Client: The target is a Bet v I/Major latex protein domain-containing protein from Marchantiales.

Target sequence: MSQLEQELACEMHLIVPPDQVWRAFKDLHNLLPRILPGFIDSASLLEGDGGVGSIREIKFGLVVPGQSYSKERIDVLDNEQRICSCSMLSGEMMENFSSYRTTWQFNPATGGQGTDVKWKIEYVPVGEHGSLDKFKDSALLMVKQIEGHLIATAEYTPPSQQQKLRAALLS

Starting minibinder: MDESVVEAAEKLFEKLSETYGDPEDFAYNFVNQLEFARKFGNMDELEEAIEEALELIEEDPDYRGVVDYVAREFDEQRRRYREER

Backbone model:
């Protein structure tokens, strides 16, 4: 039985600047196995260079119940607004959805420091489904791990911003 | 204990310690992983392996300054996990 498209959304605040979050986010296929090593076995671009039309594969670790992999296509990559949308193409989760699309946006925080992160999914379920809170929770924890990485390293921080970030963290 | 769960926990410790050489940075990111495990509902399966990883941290002098913090955060995540079920 076909169902209508539905939406789940949330927001969170990170203390790191949006350009660094965005640079790390665009490089997730290299970054995820390093910051979530028990949960992500590997990540790779199967097609494309990371732009629109690229396909990313994630292979999950054994501690992720019920999932071994996913494949996503990048549908939107807007560098000016820091918006990325991806459609799920395959994976065990697609047994429960006929469509599943994730959208991320990384805005400068309204308070002046850090990043306001917006996340949403637009999905069409197949049959009945339980709470989708675990998808929300995993998305939020992923960006929290990105924050931790940006605090700990300069990998995605331009040199002109490195001293400012360290001063803010030390205060 | 499930050997694949133990291997995942040992991989977590090994990879995070390779990625974050500063023990405080390691501890921050390791604790975030404990919260992730609680929210996915696999804390029971990981508990023994995480306790083994804590023993490795306790034996390493470089980590002495963070061992109490990590242990306390693990206990708190375990407490929340039990309350939420």
């Amino acid at each position: 039985m076909s169902q209508l498209e539905q939406e789940l959304a949330c927001e969170m605040h990170l203390i790191v600047p949006p350009d660094q979050v965005w640079r790390a986010f665009k490089d997730l296929h290299n970054l995820l196995p390093r910051i979530l090593p028990g949960f992500i076995d590997s990540a790779s671009l199967l097609e494309g260079d990371g732009g629109v039309g690229s396909i990313r594969e994630i292979k999950f670790g054994l501690v992720v119940p019920g999932q071994s992999y996913s494949k996503e296509r990048i549908d939107v990559l807007d560098n000016e607004q820091r918006i990325c949308s991806c459609s799920m193409l395959s994976g065990e989760m697609m047994e429960n959805f006929s469509s599943y699309r994730t959208t991320w946006q990384f805005n400068p925080a309204t308070g002046g420091q850090g990043t306001d992160v917006k996340w949403k999914i637009e999905y069409v379920p197949v049959g009945e489904h339980g709470s989708l809170d675990k998808f929300k929770d995993s998305a939020l924890l992923m960006v929290k791990q990105i924050e931790g990485h940006l605090i700990a390293t300069a990998e995605y921080t331009p040199p002109s911003q490195q001293q400012k970030l360290r001063a803010a963290l030390l205060s | 204990m499930d050997e694949s769960v133990v291997e995942a926990a040992e991989k977590l410790f090994e990879k995070l310690s390779e990625t974050y050489g500063d023990p405080e940075d390691f501890a921050y990111n390791f604790v975030n992983q404990l919260e992730f495990a609680r929210k996915f509902g696999n804390m029971d399966e990981l508990e023994e392996a995480i306790e083994e990883a804590l023993e490795l941290i306790e034996e390493d002098p470089d980590y002495r300054g963070v061992v109490d913090y990590v242990a306390r955060e693990f206990d708190e995540q375990r407490r929340r996990y039990r309350e939420e079920r």

Consultant: The structures and binding effects here, however believable, are computed rather than measured.

Client: What does S4R do? The binder's S4, in helix 1, touches target L62.

Consultant: The score is essentially unchanged. Arginine also touches L62, whose hydrocarbon side chain offers its charge no partner.

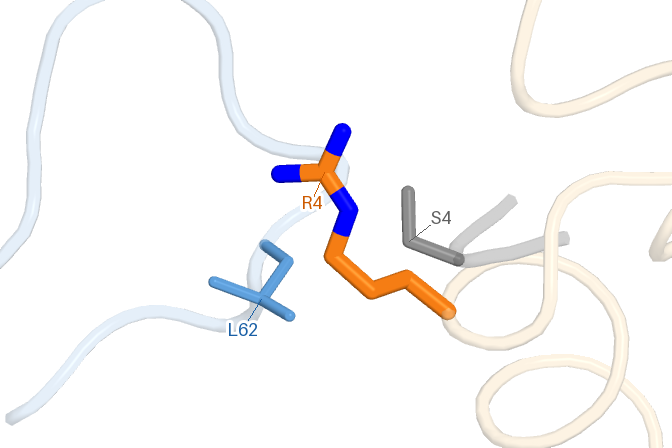
S4R beside target L62, with the old side chain gray, the new one orange and target residues blue. Each close-up shows one of several predicted models, with close polar atoms joined by dashes; a bond that most other predictions lack is treated as absent in the text.

Client: And L46M, where helix 3 rests against target V63?

Consultant: It is computed to be neutral. Methionine keeps that contact, so either nonpolar side chain seems adequate.

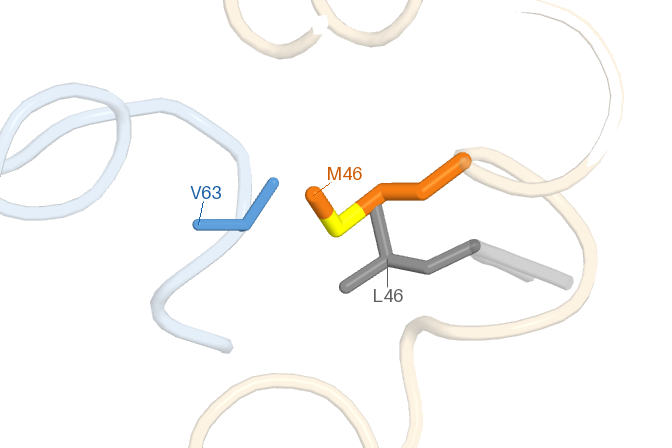
L46M with target V63.

Client: In helix 2, N29 lies against target G148. How does N29K fare?

Consultant: It is predicted to destabilize the complex. No reliable binding geometry emerges, so the cause is uncertain, though a charge may sit badly so near the target's backbone.

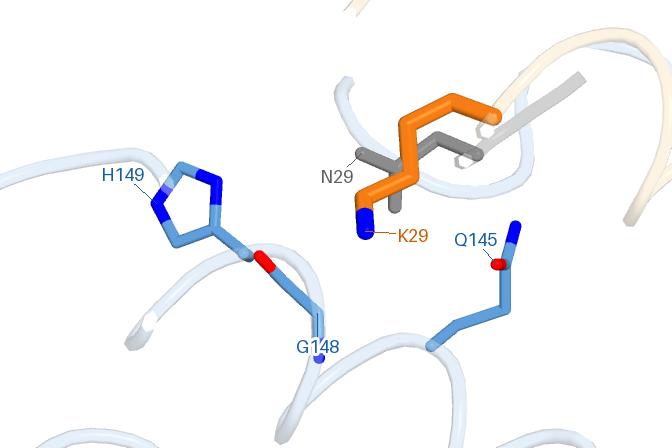
N29K with target Q145, G148 and H149.

Client: What about K11T? K11 forms a salt bridge with target D41.

Consultant: There is no clear predicted change. Threonine only grazes target P37, while binder N29's backbone gains a hydrogen bond to target Q145. The salt bridge appears dispensable.

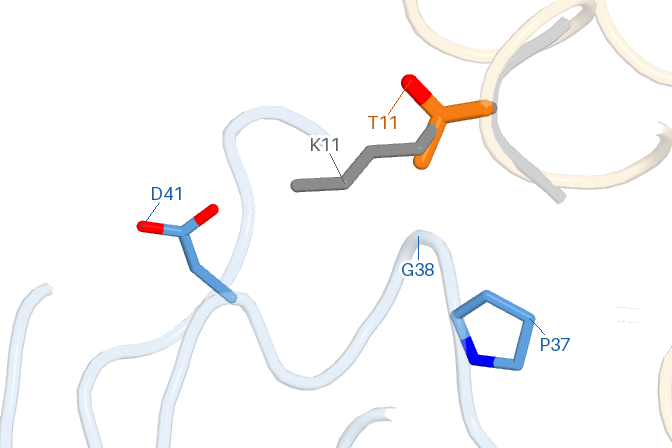
K11T with target P37, G38 and D41.

Client: Y20N/N29Q changes the G148 contact and a loop tyrosine that hydrogen-bonds to target H149 and lies against A152 and T153.

Consultant: The pair brings a large predicted loss, with no dependable model of the complex. Removing the ring's broad contact could explain it, but neither edit is isolated.

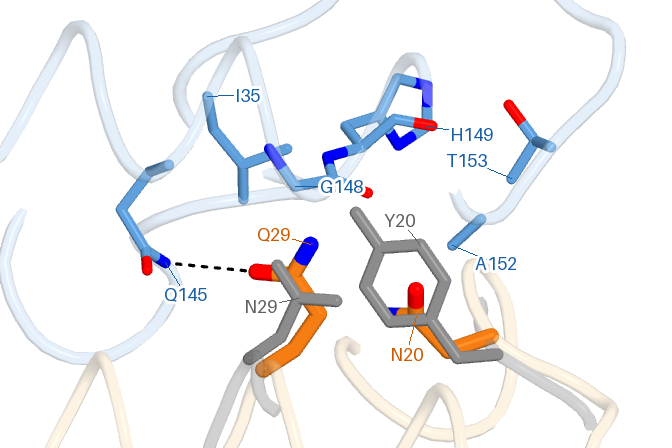
Y20N/N29Q with target I35, Q145, G148, H149, A152 and T153.

Client: N29I/N42V replaces the asparagine against G148 and another, in helix 3, that hydrogen-bonds to target V63's backbone.

Consultant: This variant is a poorer predicted binder, and its placement is uncertain. Neither new side chain can hydrogen-bond, which may matter at either site.

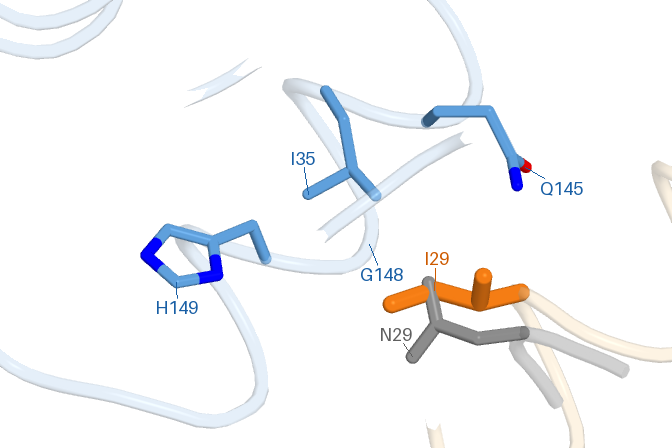
The N29I edit with target I35, Q145, G148 and H149.

Client: How about K15L/N32S? K15 touches target P37, while N32 contacts target K144 and hydrogen-bonds to Q145.

Consultant: It is inferior by the score. The model is too uncertain to assign contacts; serine may be too short, or leucine may suit its site poorly.

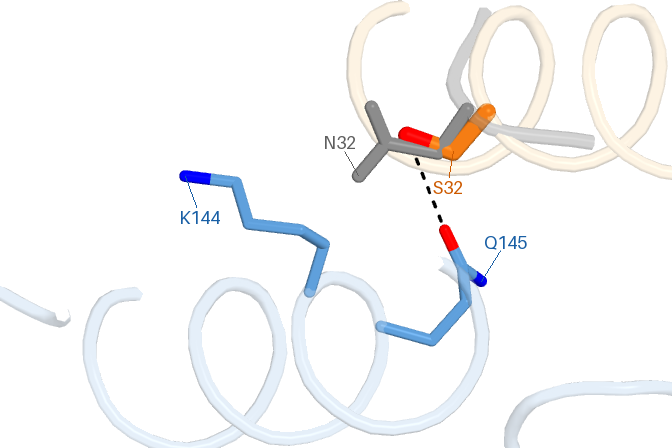
The N32S edit with target K144 and Q145.

Client: Consider Y28H/N29Q. Y28 hydrogen-bonds to target E147, and both old residues touch G148.

Consultant: This is a predicted gain and becomes the running best. H28 has no persistent target contact, but Q29 hydrogen-bonds to the backbones of Q145 and G148 and to Q145's side chain. Binder F40 also picks up target K134. Glutamine's reach plausibly helps, though the edits share the credit.

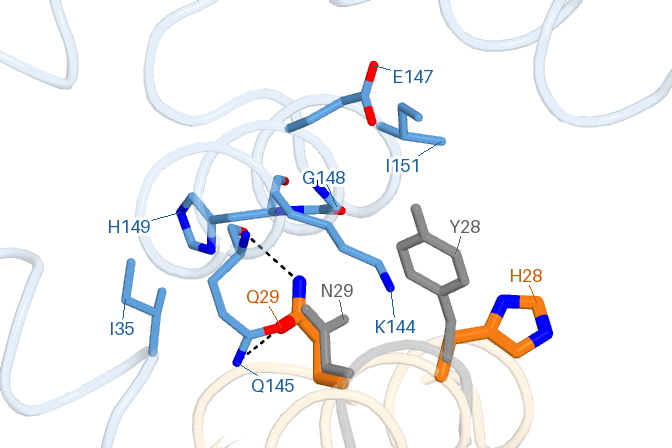
Y28H/N29Q with target I35, K144, Q145, E147, G148, H149 and I151.

Client: What happens with Q33M? Q33, in helix 2, hydrogen-bonds to target I35's backbone and touches L36.

Consultant: It is predicted to stabilize the complex and is carried forward. Methionine lies against target L36, P37 and F39. Covering this nonpolar patch apparently outweighs losing that hydrogen bond, the one from binder Q29 to Q145's side chain, and binder L46's contact with F39.

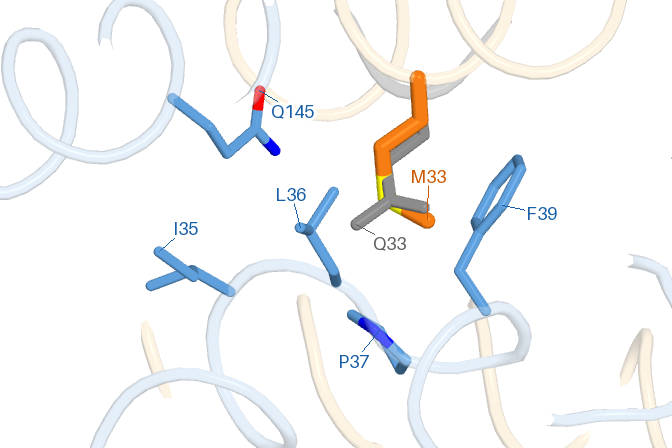
Q33M with target I35, L36, P37, F39 and Q145.

Client: And D25A, where helix 2 meets target A152?

Consultant: The score hardly moves, so D25 stays. Alanine only brushes A152, suggesting that this contact contributes little.

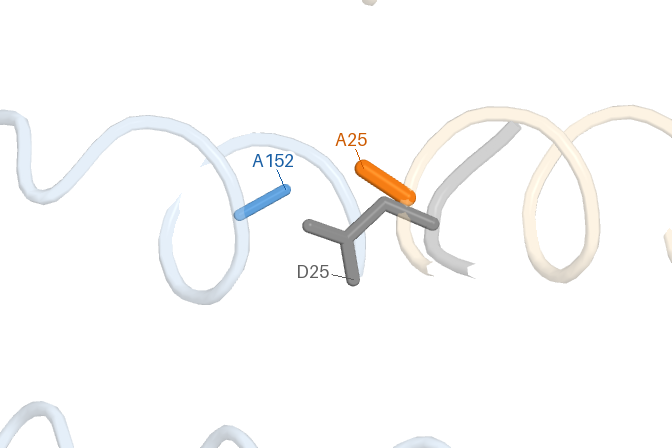
D25A with target A152.

Client: Q29I/M33Q alters the glutamine bonded to target Q145's backbone and the methionine on L36, P37 and F39.

Consultant: It is computed to be strongly unfavorable. I29 keeps only the G148 contact, and Q33 misses P37. Weakening a polar anchor and a nonpolar one together probably explains the size of the loss.

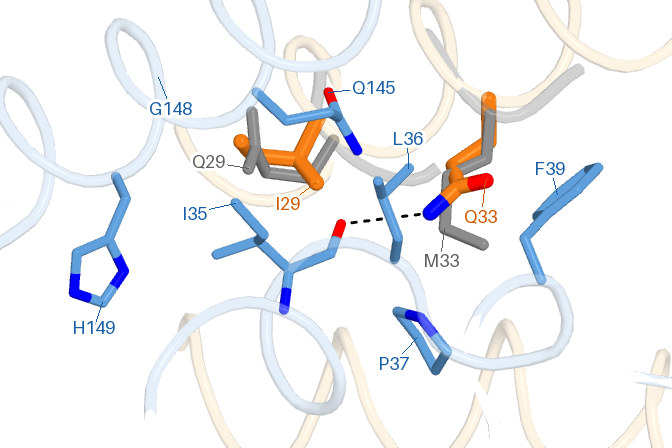
Q29I/M33Q with target I35, L36, P37, F39, Q145, G148 and H149.

Client: The binder's K39, in helix 2, makes a salt bridge with target D137. What does K39L do?

Consultant: It yields a better predicted binder, our new running best. Leucine touches target D137 and L141, and nonpolar packing on L141 seems worth more than the charge pair. Binder F40 trades target S138 for F39, and binder N42 regains its bond to V63's backbone.

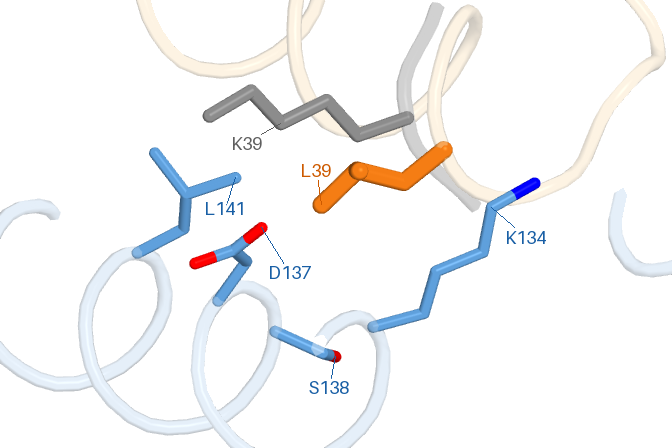
K39L with target K134, D137, S138 and L141.

Client: How does K15M/Q29L compare? K15 touches target P37, and Q29 contacts G148 and bonds to Q145's backbone.

Consultant: The result is a predicted loss. M15 still touches P37, and binder F40 gains target P65. L29 contacts Q145 and G148 but can hydrogen-bond only through its own backbone. The missing amide is a likely cause, although M15 may contribute.

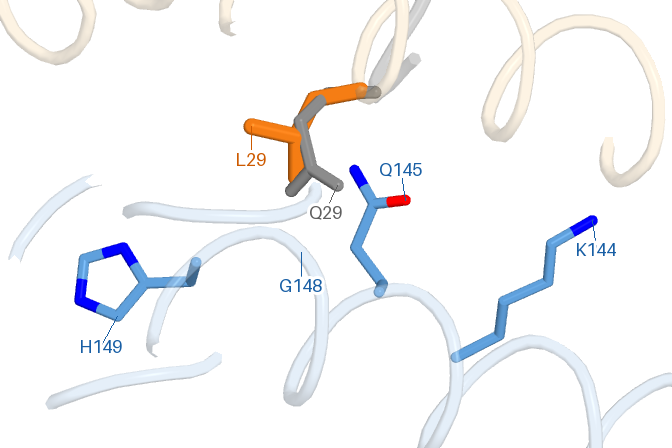
The Q29L edit with target K144, Q145, G148 and H149.

Client: What about M33Q alone, replacing the methionine on target L36, P37 and F39?

Consultant: The reversal is predicted to destabilize the complex. Glutamine recovers the bond to I35's backbone but leaves P37. Binder F40 loses target F39 and V64, and binder N42 loses its bond to V63. This supports a nonpolar residue at 33, and the milder loss than with Q29I/M33Q suggests that I29 carries its own cost.

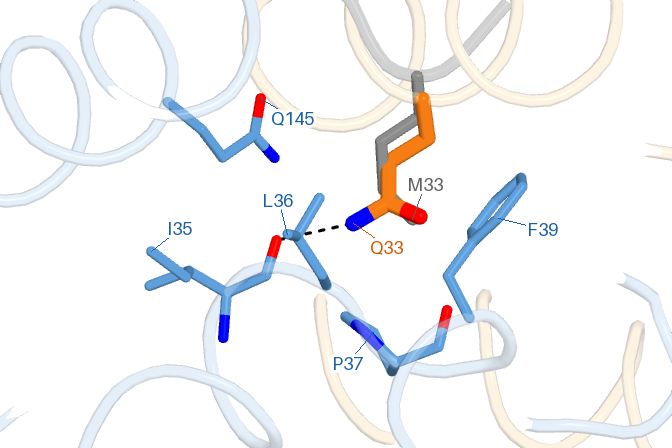
M33Q with target I35, L36, P37, F39 and Q145.

Client: V5, in helix 1, just skims target L62 and V63. And V5I?

Consultant: The two are level by the score. Isoleucine's contact is equally faint, so an extra carbon apparently adds little.

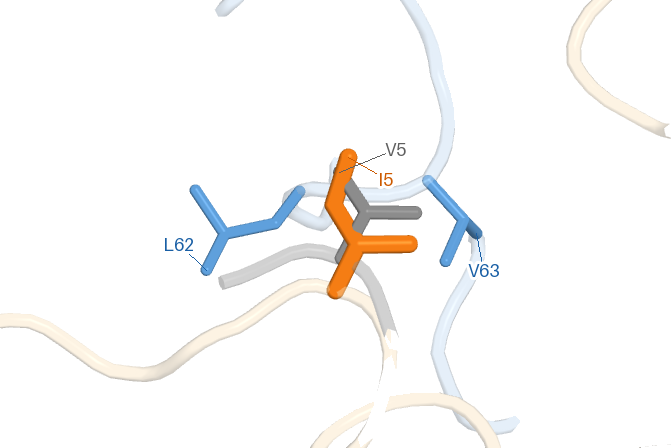
V5I with target L62 and V63.

Client: K15F/N42T changes the lysine on target P37 and the asparagine bonded to V63's backbone.

Consultant: That combination is computed to be unfavorable. F15 contacts target R34 and P37, but binder L16 loses P37. T42 touches target V63 and P65 without the hydrogen bond. The ring may displace its neighbor, though either edit could be responsible.

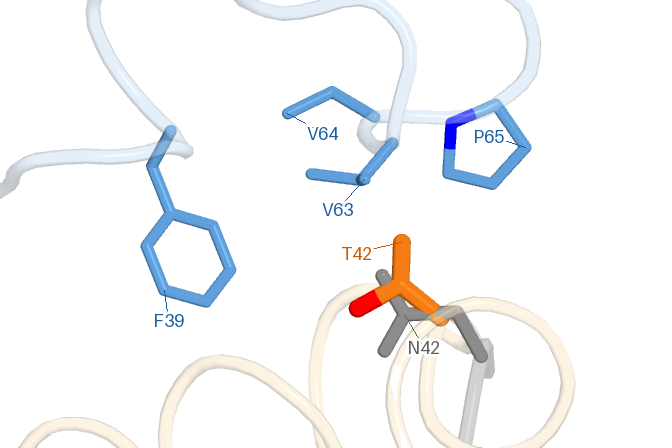
The N42T edit with target F39, V63, V64 and P65.

Client: What of N32S/L46P? N32 touches target K144 and hydrogen-bonds to Q145 and L141's backbone; L46 sits on V63.

Consultant: It is a much poorer predicted binder. S32 retains only the Q145 bond. P46 still touches V63, but binder N42 loses its bond there. Proline may distort helix 3, compounding serine's shorter reach.

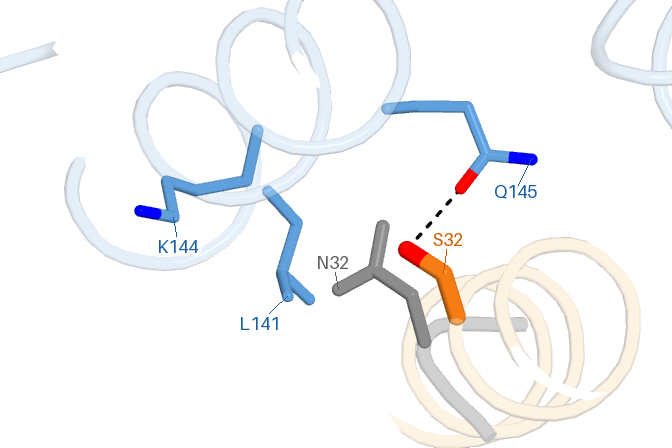
The N32S edit with target L141, K144 and Q145.

Client: And L12I/N42T? L12, in helix 1, contacts target P37, G38 and F39, while N42 bonds to V63's backbone.

Consultant: This variant is superior by the score and is kept. I12 touches G38 and F39, and T42 preserves the backbone bond, so threonine is tolerated in this setting. The contacts do not explain the gain, and neither edit can claim it alone.

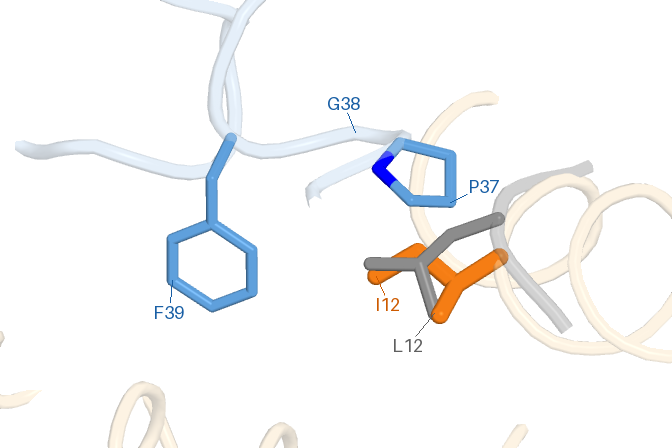
The L12I edit with target P37, G38 and F39.

Client: Which design is best overall?

Consultant: The one carrying L12I/Y28H/N29Q/Q33M/K39L/N42T. It is a far better predicted binder than the start, with a confidently modelled interface.

Final sequence: MDESVVEAAEKIFEKLSETYGDPEDFAHQFVNMLEFARLFGTMDELEEAIEEALELIEEDPDYRGVVDYVAREFDEQRRRYREER

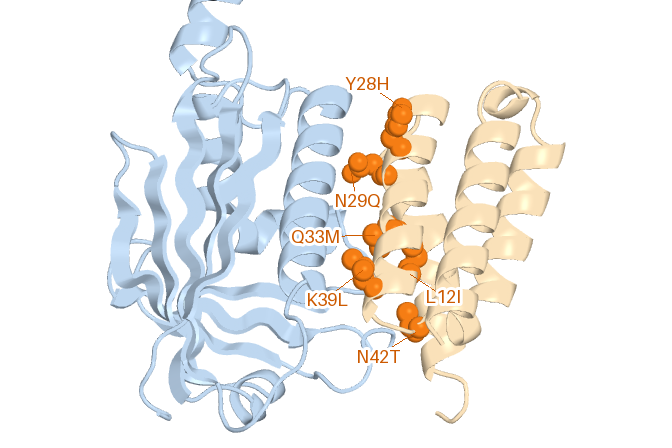
The whole final complex, target pale blue and binder pale orange, with side chains that differ from the start as orange spheres.

Client: So what does this target want from a binder?

Consultant: The predictions favor nonpolar coverage flanked by hydrogen bonds, mostly from helix 2. The clearest preferences are methionine at binder position 33, against target L36, P37 and F39, and leucine at 39, against target L141. Binder F36 and F40 add aromatic packing on target F39, though neither is varied.

For polar contacts, they favor glutamine at 29 and asparagine at 32 around target Q145, tyrosine at 20 against H149, and threonine or asparagine at 42 for V63's backbone. Isoleucine at 12 and histidine at 28 accompany gains. All these preferences rest on paired edits. The substitutions at 4, 5, 11 and 25, and methionine at 46, make little difference.

The predictions argue against lysine at 29 and glutamine at 33. With less certainty, they also discourage nonpolar residues at 29 or 15, shorter side chains at 20 or 32, and proline at 46 within helix 3.